# Talking through a nanobody against a Capnocytophaga TonB-dependent receptor

The target is a TonB-dependent receptor from Capnocytophaga, and the sequence shown may be one domain of it. The binder is a nanobody, and residues are numbered sequentially along each chain.

Target sequence: MFVQCKDVNARERDACFYDFFSQYIKQSILKSPYKELEGEATLLFSVEKDGSVALVRCVASSLYIRKEVQRTMDQFPKLIPAQQWGKPVRYFYRCRIRLN

Starting nanobody: QVQLVESGGGLVQTGGSLRLSCAASGRTSSLYDMGWFRQAPGKEREFVSSIELDGGDTFYANSVKGRFTISRDNAKNTVYLQMNSLKAEDTAVYYCAASGPDAFNLNSASSYLYWGQGTQVTVSS

In silico complex, binder last:
């Protein structure tokens, strides 16, 4: 979870996280020399107990999108991990991103 | 438009095994994930395990990893949960759940559109 979503009510935190994450990925890809790239990607990732982000799998419409996603995820900053009964836990996410 | 039916629950001794089944029917082509949640009395429903139907990736809660195995039979639209080395703490009603492609938080019950009626698993010492 992003720090910006920390104080959002519990019912809206997932939507907040989705919005920030998808925008972060899109903006990172658009800084590439291939910014006019069209396509889509589905990212399967985890946020670990220590807040590190790990890409599990990426299915993308092109090799260039896959490479840019991998690069972005390799550089991804630590996030606030999910909590269960007061303890950090690993959570899994799937995010679909469309590039126009 | 999707129905989920669980089976395989029951009473078992500590250290024993059970296999749960969840059969999906209806518009199953729209499903991307199927999985299991459980709810013990007085507790909130918690994630147990899930499988991505297209790619086959599996996910486990830390409390069951190494003891439970999720698998699927795409020909029958059926998902299985093999539960080994059962503990008293595993006693709960187990619910099958399914979601479409837009599910984001795969550990959250709110991401799942379809639910079964539940099957009771009781682990006695």
């Amino acid at each position: 979870m992003f720090v910006q979503c920390k104080d959002v009510n519990a019912r809206e935190r997932d939507a907040c996280f989705y919005d920030f994450f998808s925008q972060y990925i899109k903006q990172s890809i658009l800084k590439s020399p291939y910014k006019e790239l069209e396509g889509e990607a589905t990212l399967l990732f985890s946020v670990e107990k220590d807040g590190s982000v790990a890409l599990v799998r990426c299915v993308a419409s092109s090799l260039y999108i896959r490479k840019e996603v991998q690069r972005t995820m390799d550089q991804f900053p630590k996030l606030i991990p999910a909590q269960q009964w007061g303890k950090p836990v690993r959570y899994f996410y799937r995010c679909r991103i469309r590039l126009n | 438009q999707v129905q989920l039916v669980e089976s395989g629950g029951g009473l078992v001794q500590t250290g024993g095994s059970l296999r749960l089944s969840c059969a999906a029917s209806g518009r199953t082509s729209s499903l991307y994930d199927m999985g299991w949640f459980r709810q013990a009395p007085g507790k909130e429903r918690e994630f147990v395990s899930s499988i991505e139907l297209d790619g086959g990736d599996t996910f486990y809660a830390n409390s069951v990893k190494g003891r439970f195995t999720i698998s699927r039979d795409n020909a029958k639209n059926t998902v299985y949960l093999q539960m080994n080395s059962l503990k008293a703490e595993d006693t709960a009603v187990y619910y099958c759940a399914a979601s479409g492609p837009d599910a984001f938080n795969l550990n959250s019950a709110s991401s799942y559109l379809y639910w079964g009626q539940g099957t009771q698993v009781t682990v006695s010492s």

Every structure and every binding effect described here was computed, not measured.

## Mutant 1: E52D

We began in CDR2, the second binding loop. In the starting design, E52 of the binder formed a salt bridge with the target's R57. The mutation E52D kept the negative charge but shortened the side chain that carried it.

If the binder underwent E52D, its complex with the target was predicted to form more readily, so this mutant became the parent.

In the new model, D52 packed against the target's L44 and paired with R94 instead of R57. Nearby, the binder's F59 picked up packing on V56, while the backbone hydrogen bond from G100 to R94 was lost. The likely reason is that the shorter acid suited a pairing with R94 while also resting against L44.

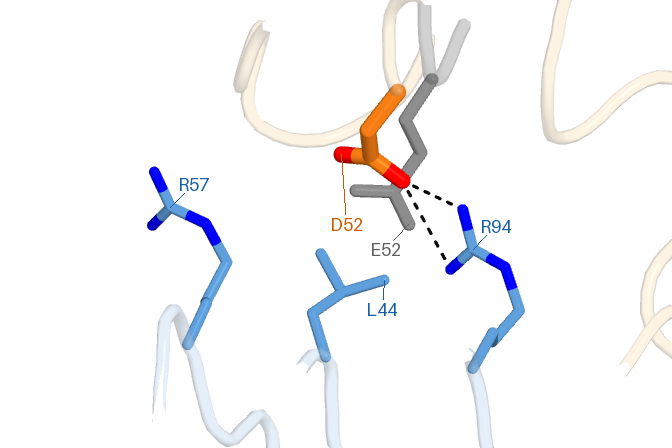
Close-up of E52D with target residues L44, R57 and R94; the old side chain is gray, the new one orange and the target's residues blue. Only one of the repeated predictions is pictured each time, with dashes for its possible hydrogen bonds; only those that persist from model to model count as bonds in the text.

## Mutant 2: N105F

Next came CDR3, the long third loop. N105 hydrogen-bonded to the target's D14 and packed against D14, Y91 and Y93. N105F replaced this small polar side chain with a large aromatic one.

The N105F change was predicted to hurt binding, and by a large margin. The parent stayed as it was.

F105 still packed on D14, Y91 and Y93, and it added F17. What it could not do was hydrogen-bond to D14. Three contacts elsewhere also went: E46 with Q84, F59 with V56, and the salt bridge between D102 and R96. A plausible inference is that extra aromatic surface did not make up for the lost polar contact.

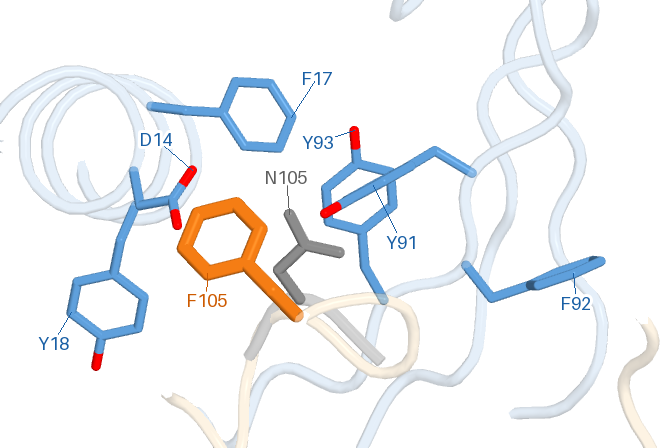
Close-up of N105F with target residues D14, F17, Y18, Y91, F92 and Y93.

## Mutant 3: D52G, N105M and L106H

This mutant carried three mutations. D52G, in CDR2, removed the acid that packed on L44 and paired with R94. N105M, in CDR3, replaced the asparagine that bonded to D14 and sat by Y91 and Y93. L106H, next door, replaced a leucine that packed on F92, Y93 and R94 while its backbone hydrogen-bonded to the backbone of F92.

In this model, D52G, N105M and L106H together appeared to leave the binder much worse at binding the target, and the parent was kept.

The whole binder shifted on the target. G52 made only a slight contact with R94. M105 moved into a group of mostly aromatic residues, F17, Y18, F21, F45 and Y93, along with C95. H106 packed on Y93 and R94, and its hydrogen bonds now went to the backbone of R94 rather than F92. D57 gained a salt bridge with R94, which evidently was not enough. The likely reason is the combined loss of an acid and of the original CDR3 contacts, but the model cannot say which mutation did the most harm.

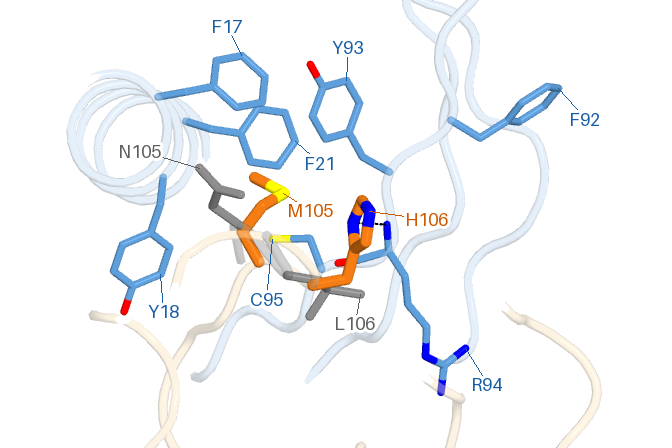
Close-up of N105M and L106H, with the old binder laid onto the new pose and target residues F17, Y18, F21, F92, Y93, R94 and C95.

## Mutant 4: L106E

Here position 106 was changed alone. In the parent, L106 packed on the target's F92, Y93 and R94, and its backbone bonded to that of F92. L106E put a negative charge where there had been a greasy side chain.

With L106E, binding came out far weaker than for the parent in the prediction, so the mutation was dropped.

The model did not settle on a trustworthy arrangement of this complex, so there are no new contacts to interpret. The likely reason is polarity: a charged side chain is a poor replacement for leucine against F92 and Y93, even with an arginine close by.

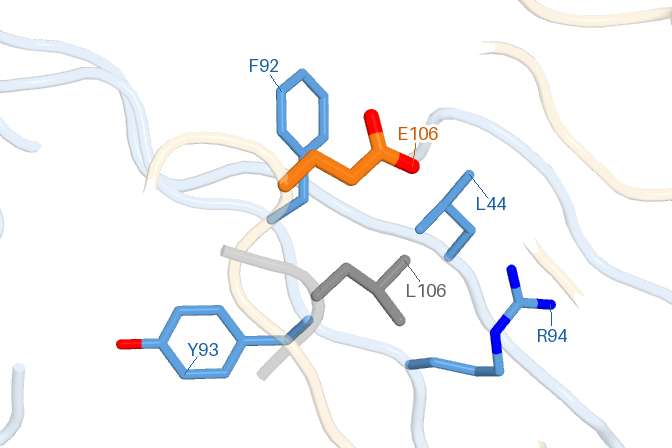
Close-up of L106E with target residues L44, F92, Y93 and R94.

## Mutant 5: N107G

One step along CDR3, the side chain of N107 packed on Y91 and hydrogen-bonded to the backbone of F92. N107G removed that side chain.

Predicted affinity for the N107G variant went down sharply, and the parent remained in place.

G107 kept only marginal contact with Y91 and F92. The backbone of G100 regained its hydrogen bond to R94, but D102 lost its salt bridge with R96. The simplest inference is that glycine had no side chain with which to replace the bond to F92.

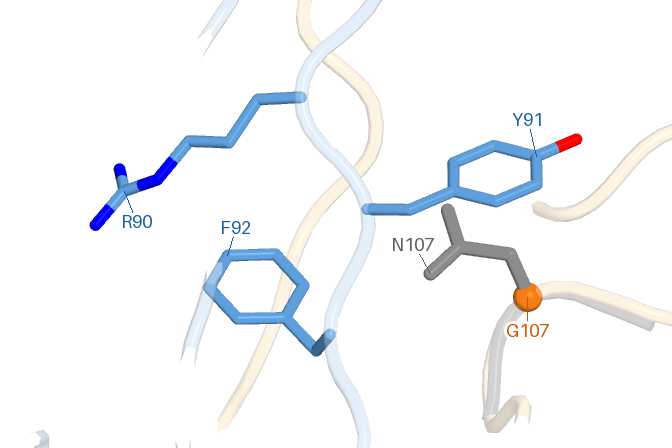
Close-up of N107G with target residues R90, Y91 and F92.

## Mutant 6: G55Y, S99G and A109P

This mutant also combined three mutations. G55Y was in CDR2, where the backbone of G55 hydrogen-bonded to the target's R57. S99G and A109P were in CDR3, at positions with no steady contact with the target.

If the binder underwent G55Y, S99G and A109P together, its complex with the target was expected to form more readily. All three were carried forward into a new parent.

Y55 now packed on R57 and V59, D57 added packing on R57, and the backbone of P101 bonded to R94. In exchange, D33 lost its salt bridge with R94, E46 its bond to Q84, and D102 its salt bridge with R96. G99 and P109 still made no steady contact. The added surface of tyrosine is a reasonable explanation, but the three mutations were not separated, so none can be given the credit.

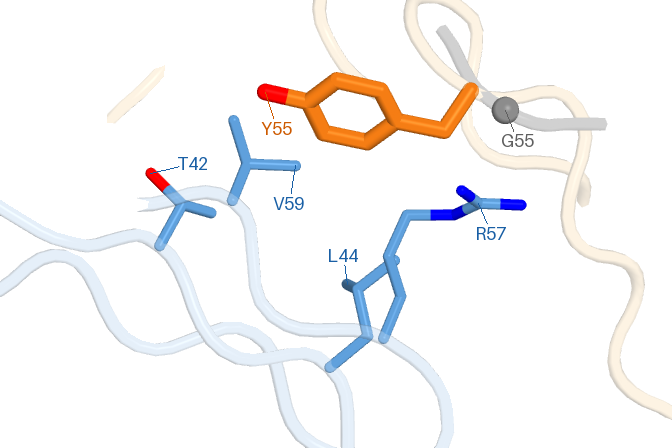
Close-up of G55Y with target residues T42, L44, R57 and V59.

## Mutant 7: A103Q, N105A and S111N

All three of these mutations fell in CDR3. A103 lay at the edge of the contact with R94. N105 was still bonded to D14 and packed against D14, Y91 and Y93. S111 had no steady contact.

The combined A103Q, N105A and S111N change was predicted to hurt binding, and the parent was retained.

A105 kept its packing on Y91 and Y93 but lost D14 altogether. N111 formed a new hydrogen bond to D14, as did S108, while Q103 stayed at the margin. P101 lost both its packing on R96 and its backbone bond to R94. The loss of asparagine's polar group at 105 may have contributed, but this mutant alone could not show that.

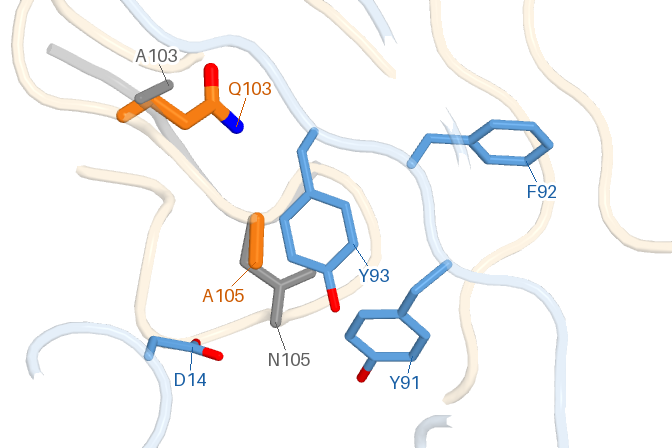
Close-up of N105A and A103Q with target residues D14, Y91, F92 and Y93.

## Mutant 8: S111N

This mutant tested S111N by itself. S111, late in CDR3, had no steady contact with the target in the parent.

In this model, S111N appeared to leave the binder worse at binding the target, so it was not kept.

N111 only brushed D14, without the hydrogen bond seen in the previous mutant. N62 gained a bond to the backbone of R90, while P101 lost its packing on R96. The larger polar side chain seems to have brought little direct benefit, and S111N may therefore account for some of the previous mutant's loss.

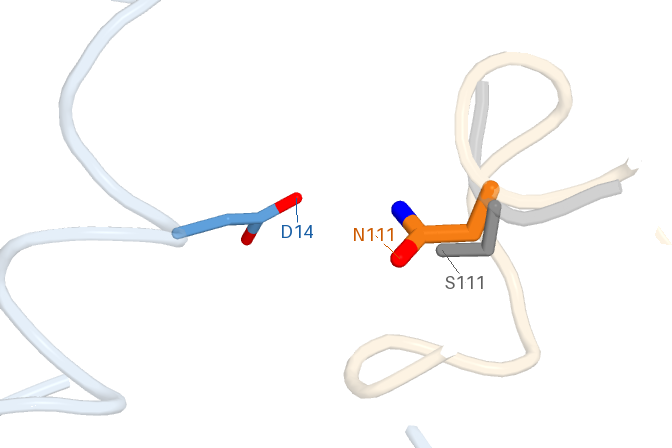
Close-up of S111N with target residue D14.

## Mutant 9: G100D, D102Y and A103I

These mutations clustered in the first half of CDR3. In the parent, G100 had no steady contact, D102 made a marginal one with R96, and A103 a marginal one with R94.

With G100D, D102Y and A103I, binding came out weaker than for the parent, according to the model. The parent was unchanged.

D100 still reached nothing steadily, Y102 grazed R94 and R96, and I103 stayed at the edge of R94. D33 regained its salt bridge with R94, and F104 packed on D14. Against that, Y32 lost its packing on R94, D52 on L44, and D57 on V56. These exchanges do not single out a cause, and the mutations were not tested separately.

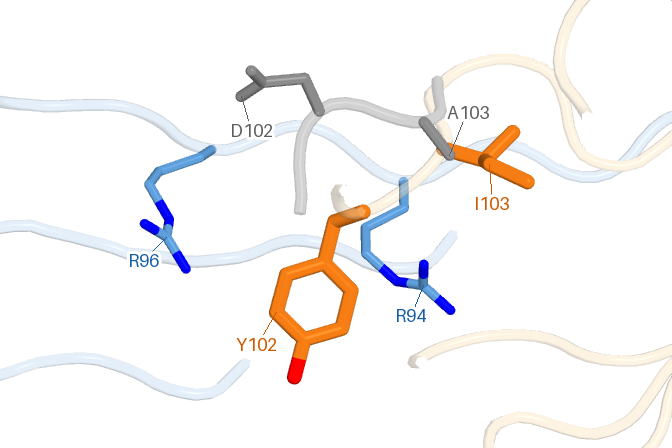
Close-up of D102Y and A103I with target residues R94 and R96.

## Mutant 10: D57G, F59Y and S108M

Two of these mutations were in CDR2. D57 formed a salt bridge with the target's R57 and packed on L44, V56 and R57, while F59 packed on L44, V56 and F92. The third, S108M, was in CDR3, where S108 made slight contact with D14.

Predicted affinity for the D57G, F59Y and S108M variant went down by a large margin, and none of the three was carried forward.

G57 barely met R57, and its salt bridge was gone. Y59 kept L44 and F92 but lost V56. M108 made only marginal contact with D14 and Y91. D33 paired with R94 again, and the backbones of Y55 and Y60 gained bonds to arginines, yet the prediction still fell. Losing the acid at 57 is a likely contributor, though F59Y and S108M may have added to the damage.

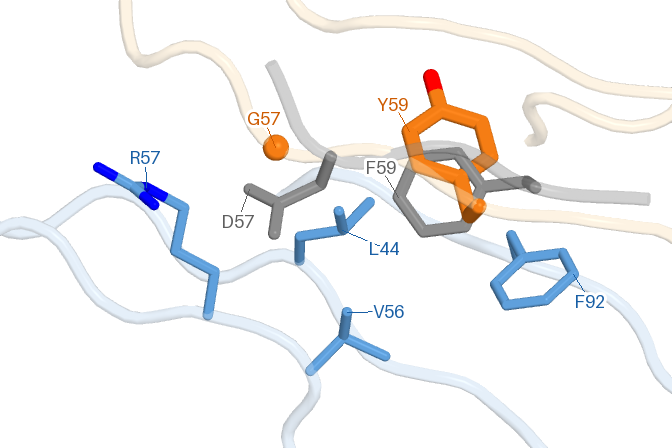
Close-up of F59Y and D57G with target residues L44, V56, R57 and F92.

## Mutant 11: N105K

Position 105 was now given a positive charge. N105 in the parent hydrogen-bonded to D14 and packed on D14, Y91 and Y93, and N105K offered a longer side chain that could pair with the acid.

If the binder underwent N105K, its complex with the target was predicted to form far less readily. N105 stayed in the parent.

K105 did form a salt bridge with D14, and it kept its packing on D14 and both tyrosines. Elsewhere, F59 lost L44, P101 lost R96, and F104 lost C95. Contact with D14 was therefore not sufficient by itself. A cautious inference is that the longer, charged side chain suited this spot less well than compact, neutral asparagine.

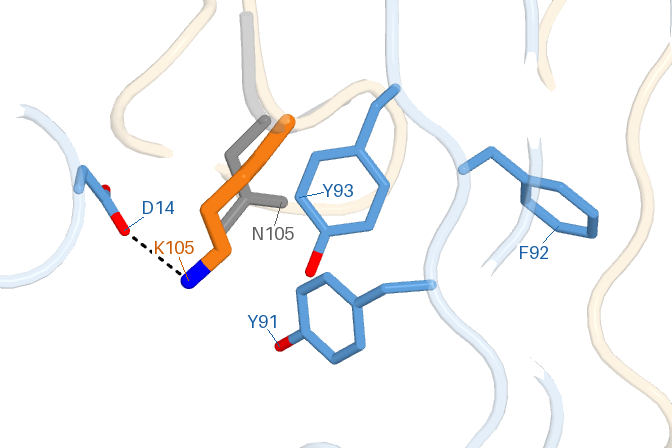
Close-up of N105K with target residues D14, Y91, F92 and Y93.

## Mutant 12: N107W

Back at position 107, N107 packed on Y91 and bonded through its side chain to the backbone of F92. N107W introduced the largest aromatic side chain.

The N107W change was predicted to hurt binding badly, and the parent was kept.

W107 packed on both Y91 and F92, but the hydrogen bond to the backbone of F92 disappeared. Y32 also lost R94, F47 lost F92, and D52 lost L44. As with N107G, the missing polar bond is the likeliest explanation, since extra packing did not compensate for it.

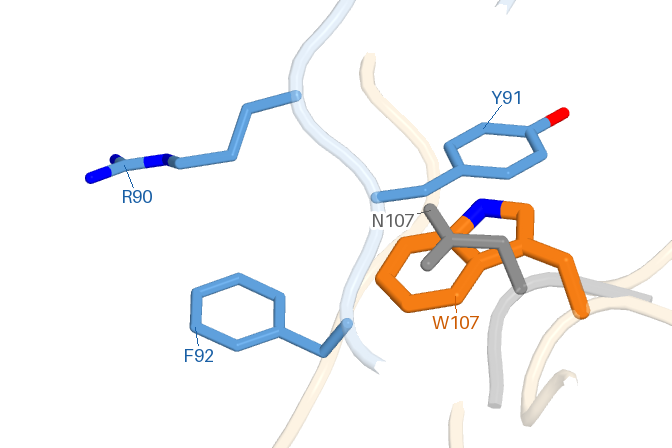
Close-up of N107W with target residues R90, Y91 and F92.

## Mutant 13: D33T

This mutation was in CDR1, the first loop. D33 had paired with R94 in the starting design, but in the current parent it held no steady contact. D33T exchanged its negative charge for a small, neutral, polar side chain.

In this model, D33T appeared to leave the binder better at binding the target, and it was carried forward into a new parent.

T33 made no steady contact either, and no other contact changed. The contacts do not explain this gain.

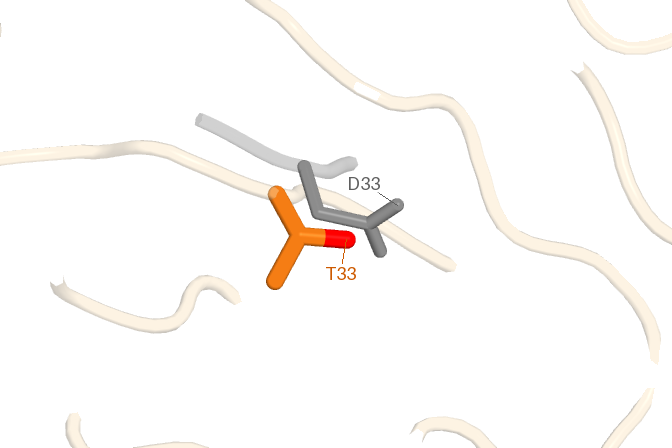
Close-up of D33T, with no target residue close enough to be drawn.

## Mutant 14: F104I

F104 sat in the middle of CDR3, packing on the target's F17, Y18, F45, Y93 and C95, while its backbone bonded to that of R94. F104I kept the position hydrophobic but removed the aromatic ring.

With F104I, the modelled binding came out weaker than for the parent, so F104 was retained.

I104 kept the backbone bond and its packing on Y18, but lost F17, F45, Y93 and C95. The likely reason is size and shape: isoleucine is smaller than phenylalanine and filled less of this largely aromatic pocket.

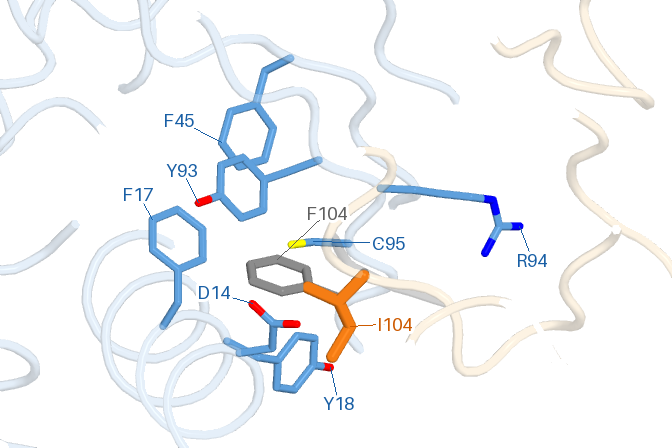
Close-up of F104I with target residues D14, F17, Y18, F45, Y93, R94 and C95.

## Mutant 15: L106F

Position 106 was then given a larger hydrophobic side chain. L106 packed on F92, Y93 and R94, with its backbone bonded to that of F92, and L106F placed an aromatic ring there.

Predicted affinity for the L106F variant went down, and leucine stayed in the parent.

F106 kept every one of those contacts and added L44, while F104 gained packing on D14. The contacts therefore do not explain the loss. Perhaps the bulkier ring simply fitted less comfortably.

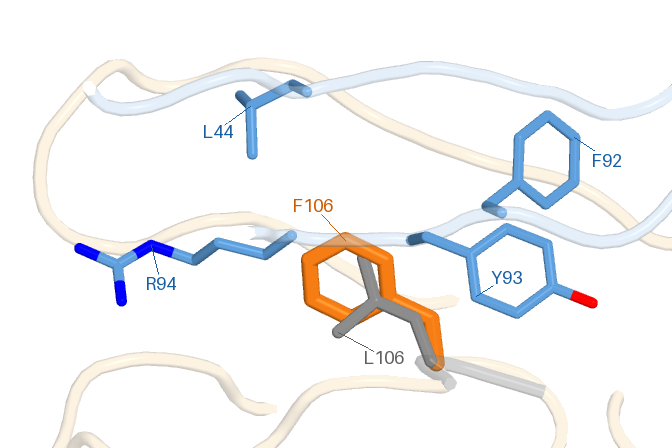
Close-up of L106F with target residues L44, F92, Y93 and R94.

## Mutant 16: Y55L

The last mutant returned to CDR2. Y55 now packed on T42, R57 and V59, and Y55L replaced it with a smaller side chain that was still hydrophobic.

If the binder underwent Y55L, its complex with the target was predicted to form about as readily. The parent kept its tyrosine.

L55 still packed on R57 and V59, and exchanged T42 for L44. The likely reading is that hydrophobic surface was enough here, with no special need for an aromatic ring or a hydroxyl.

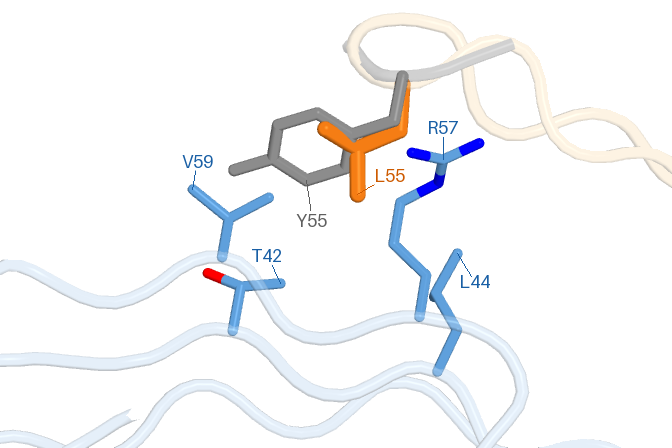
Close-up of Y55L with target residues T42, L44, R57 and V59.

## The final design

The best design overall was the parent that emerged from D33T. It combined E52D, G55Y, S99G, A109P and D33T, and was predicted to bind far better than the starting nanobody.

Final nanobody: QVQLVESGGGLVQTGGSLRLSCAASGRTSSLYTMGWFRQAPGKEREFVSSIDLDYGDTFYANSVKGRFTISRDNAKNTVYLQMNSLKAEDTAVYYCAAGGPDAFNLNSPSSYLYWGQGTQVTVSS

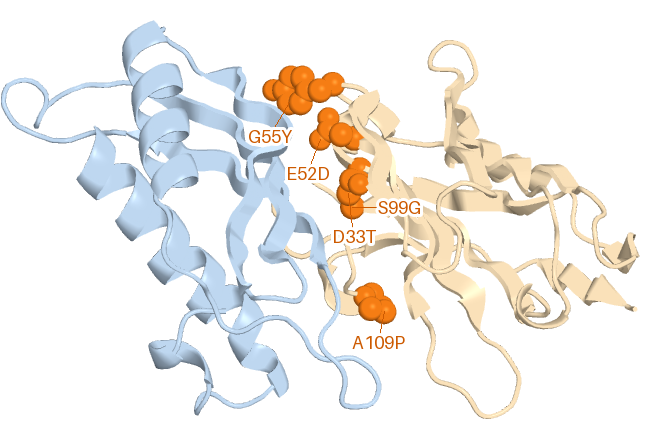
The whole final complex, with the target pale blue, the binder pale orange and the side chains that differ from the start shown as orange spheres.

## What this target wants from a binder

The predictions favor a CDR3 that keeps F104, N105, L106 and N107 together. Position 104 wants a large aromatic side chain among F17, Y18, F45 and Y93, as isoleucine lost most of that packing. Position 105 wants compact, neutral, polar asparagine: phenylalanine and lysine were both predicted to be much worse, even though lysine still paired with D14. Position 106 wants leucine, with glutamate far worse and phenylalanine worse. Position 107 wants a side chain that can bond to the backbone of F92, which neither glycine nor tryptophan did.

In CDR2, the target's arginines favor acids. Aspartate did better than glutamate at 52, where it met R94, and D57 paired with R57. Removing either acid accompanied a large predicted loss, but always alongside other mutations. F59 packed on L44, V56 and F92, and is best kept, with the same caution. Position 55 accepted tyrosine or leucine about equally, so hydrophobic surface over R57 and V59 seems to be what counts.

Away from the direct contacts, threonine was favored over aspartate at 33 for reasons the model does not reveal, while asparagine at 111 was unfavorable. The things to avoid are charge at 105 or 106, loss of the polar side chain at 107, and the assumption that a new contact means a better binder: several mutants gained contacts and were still predicted to bind less well.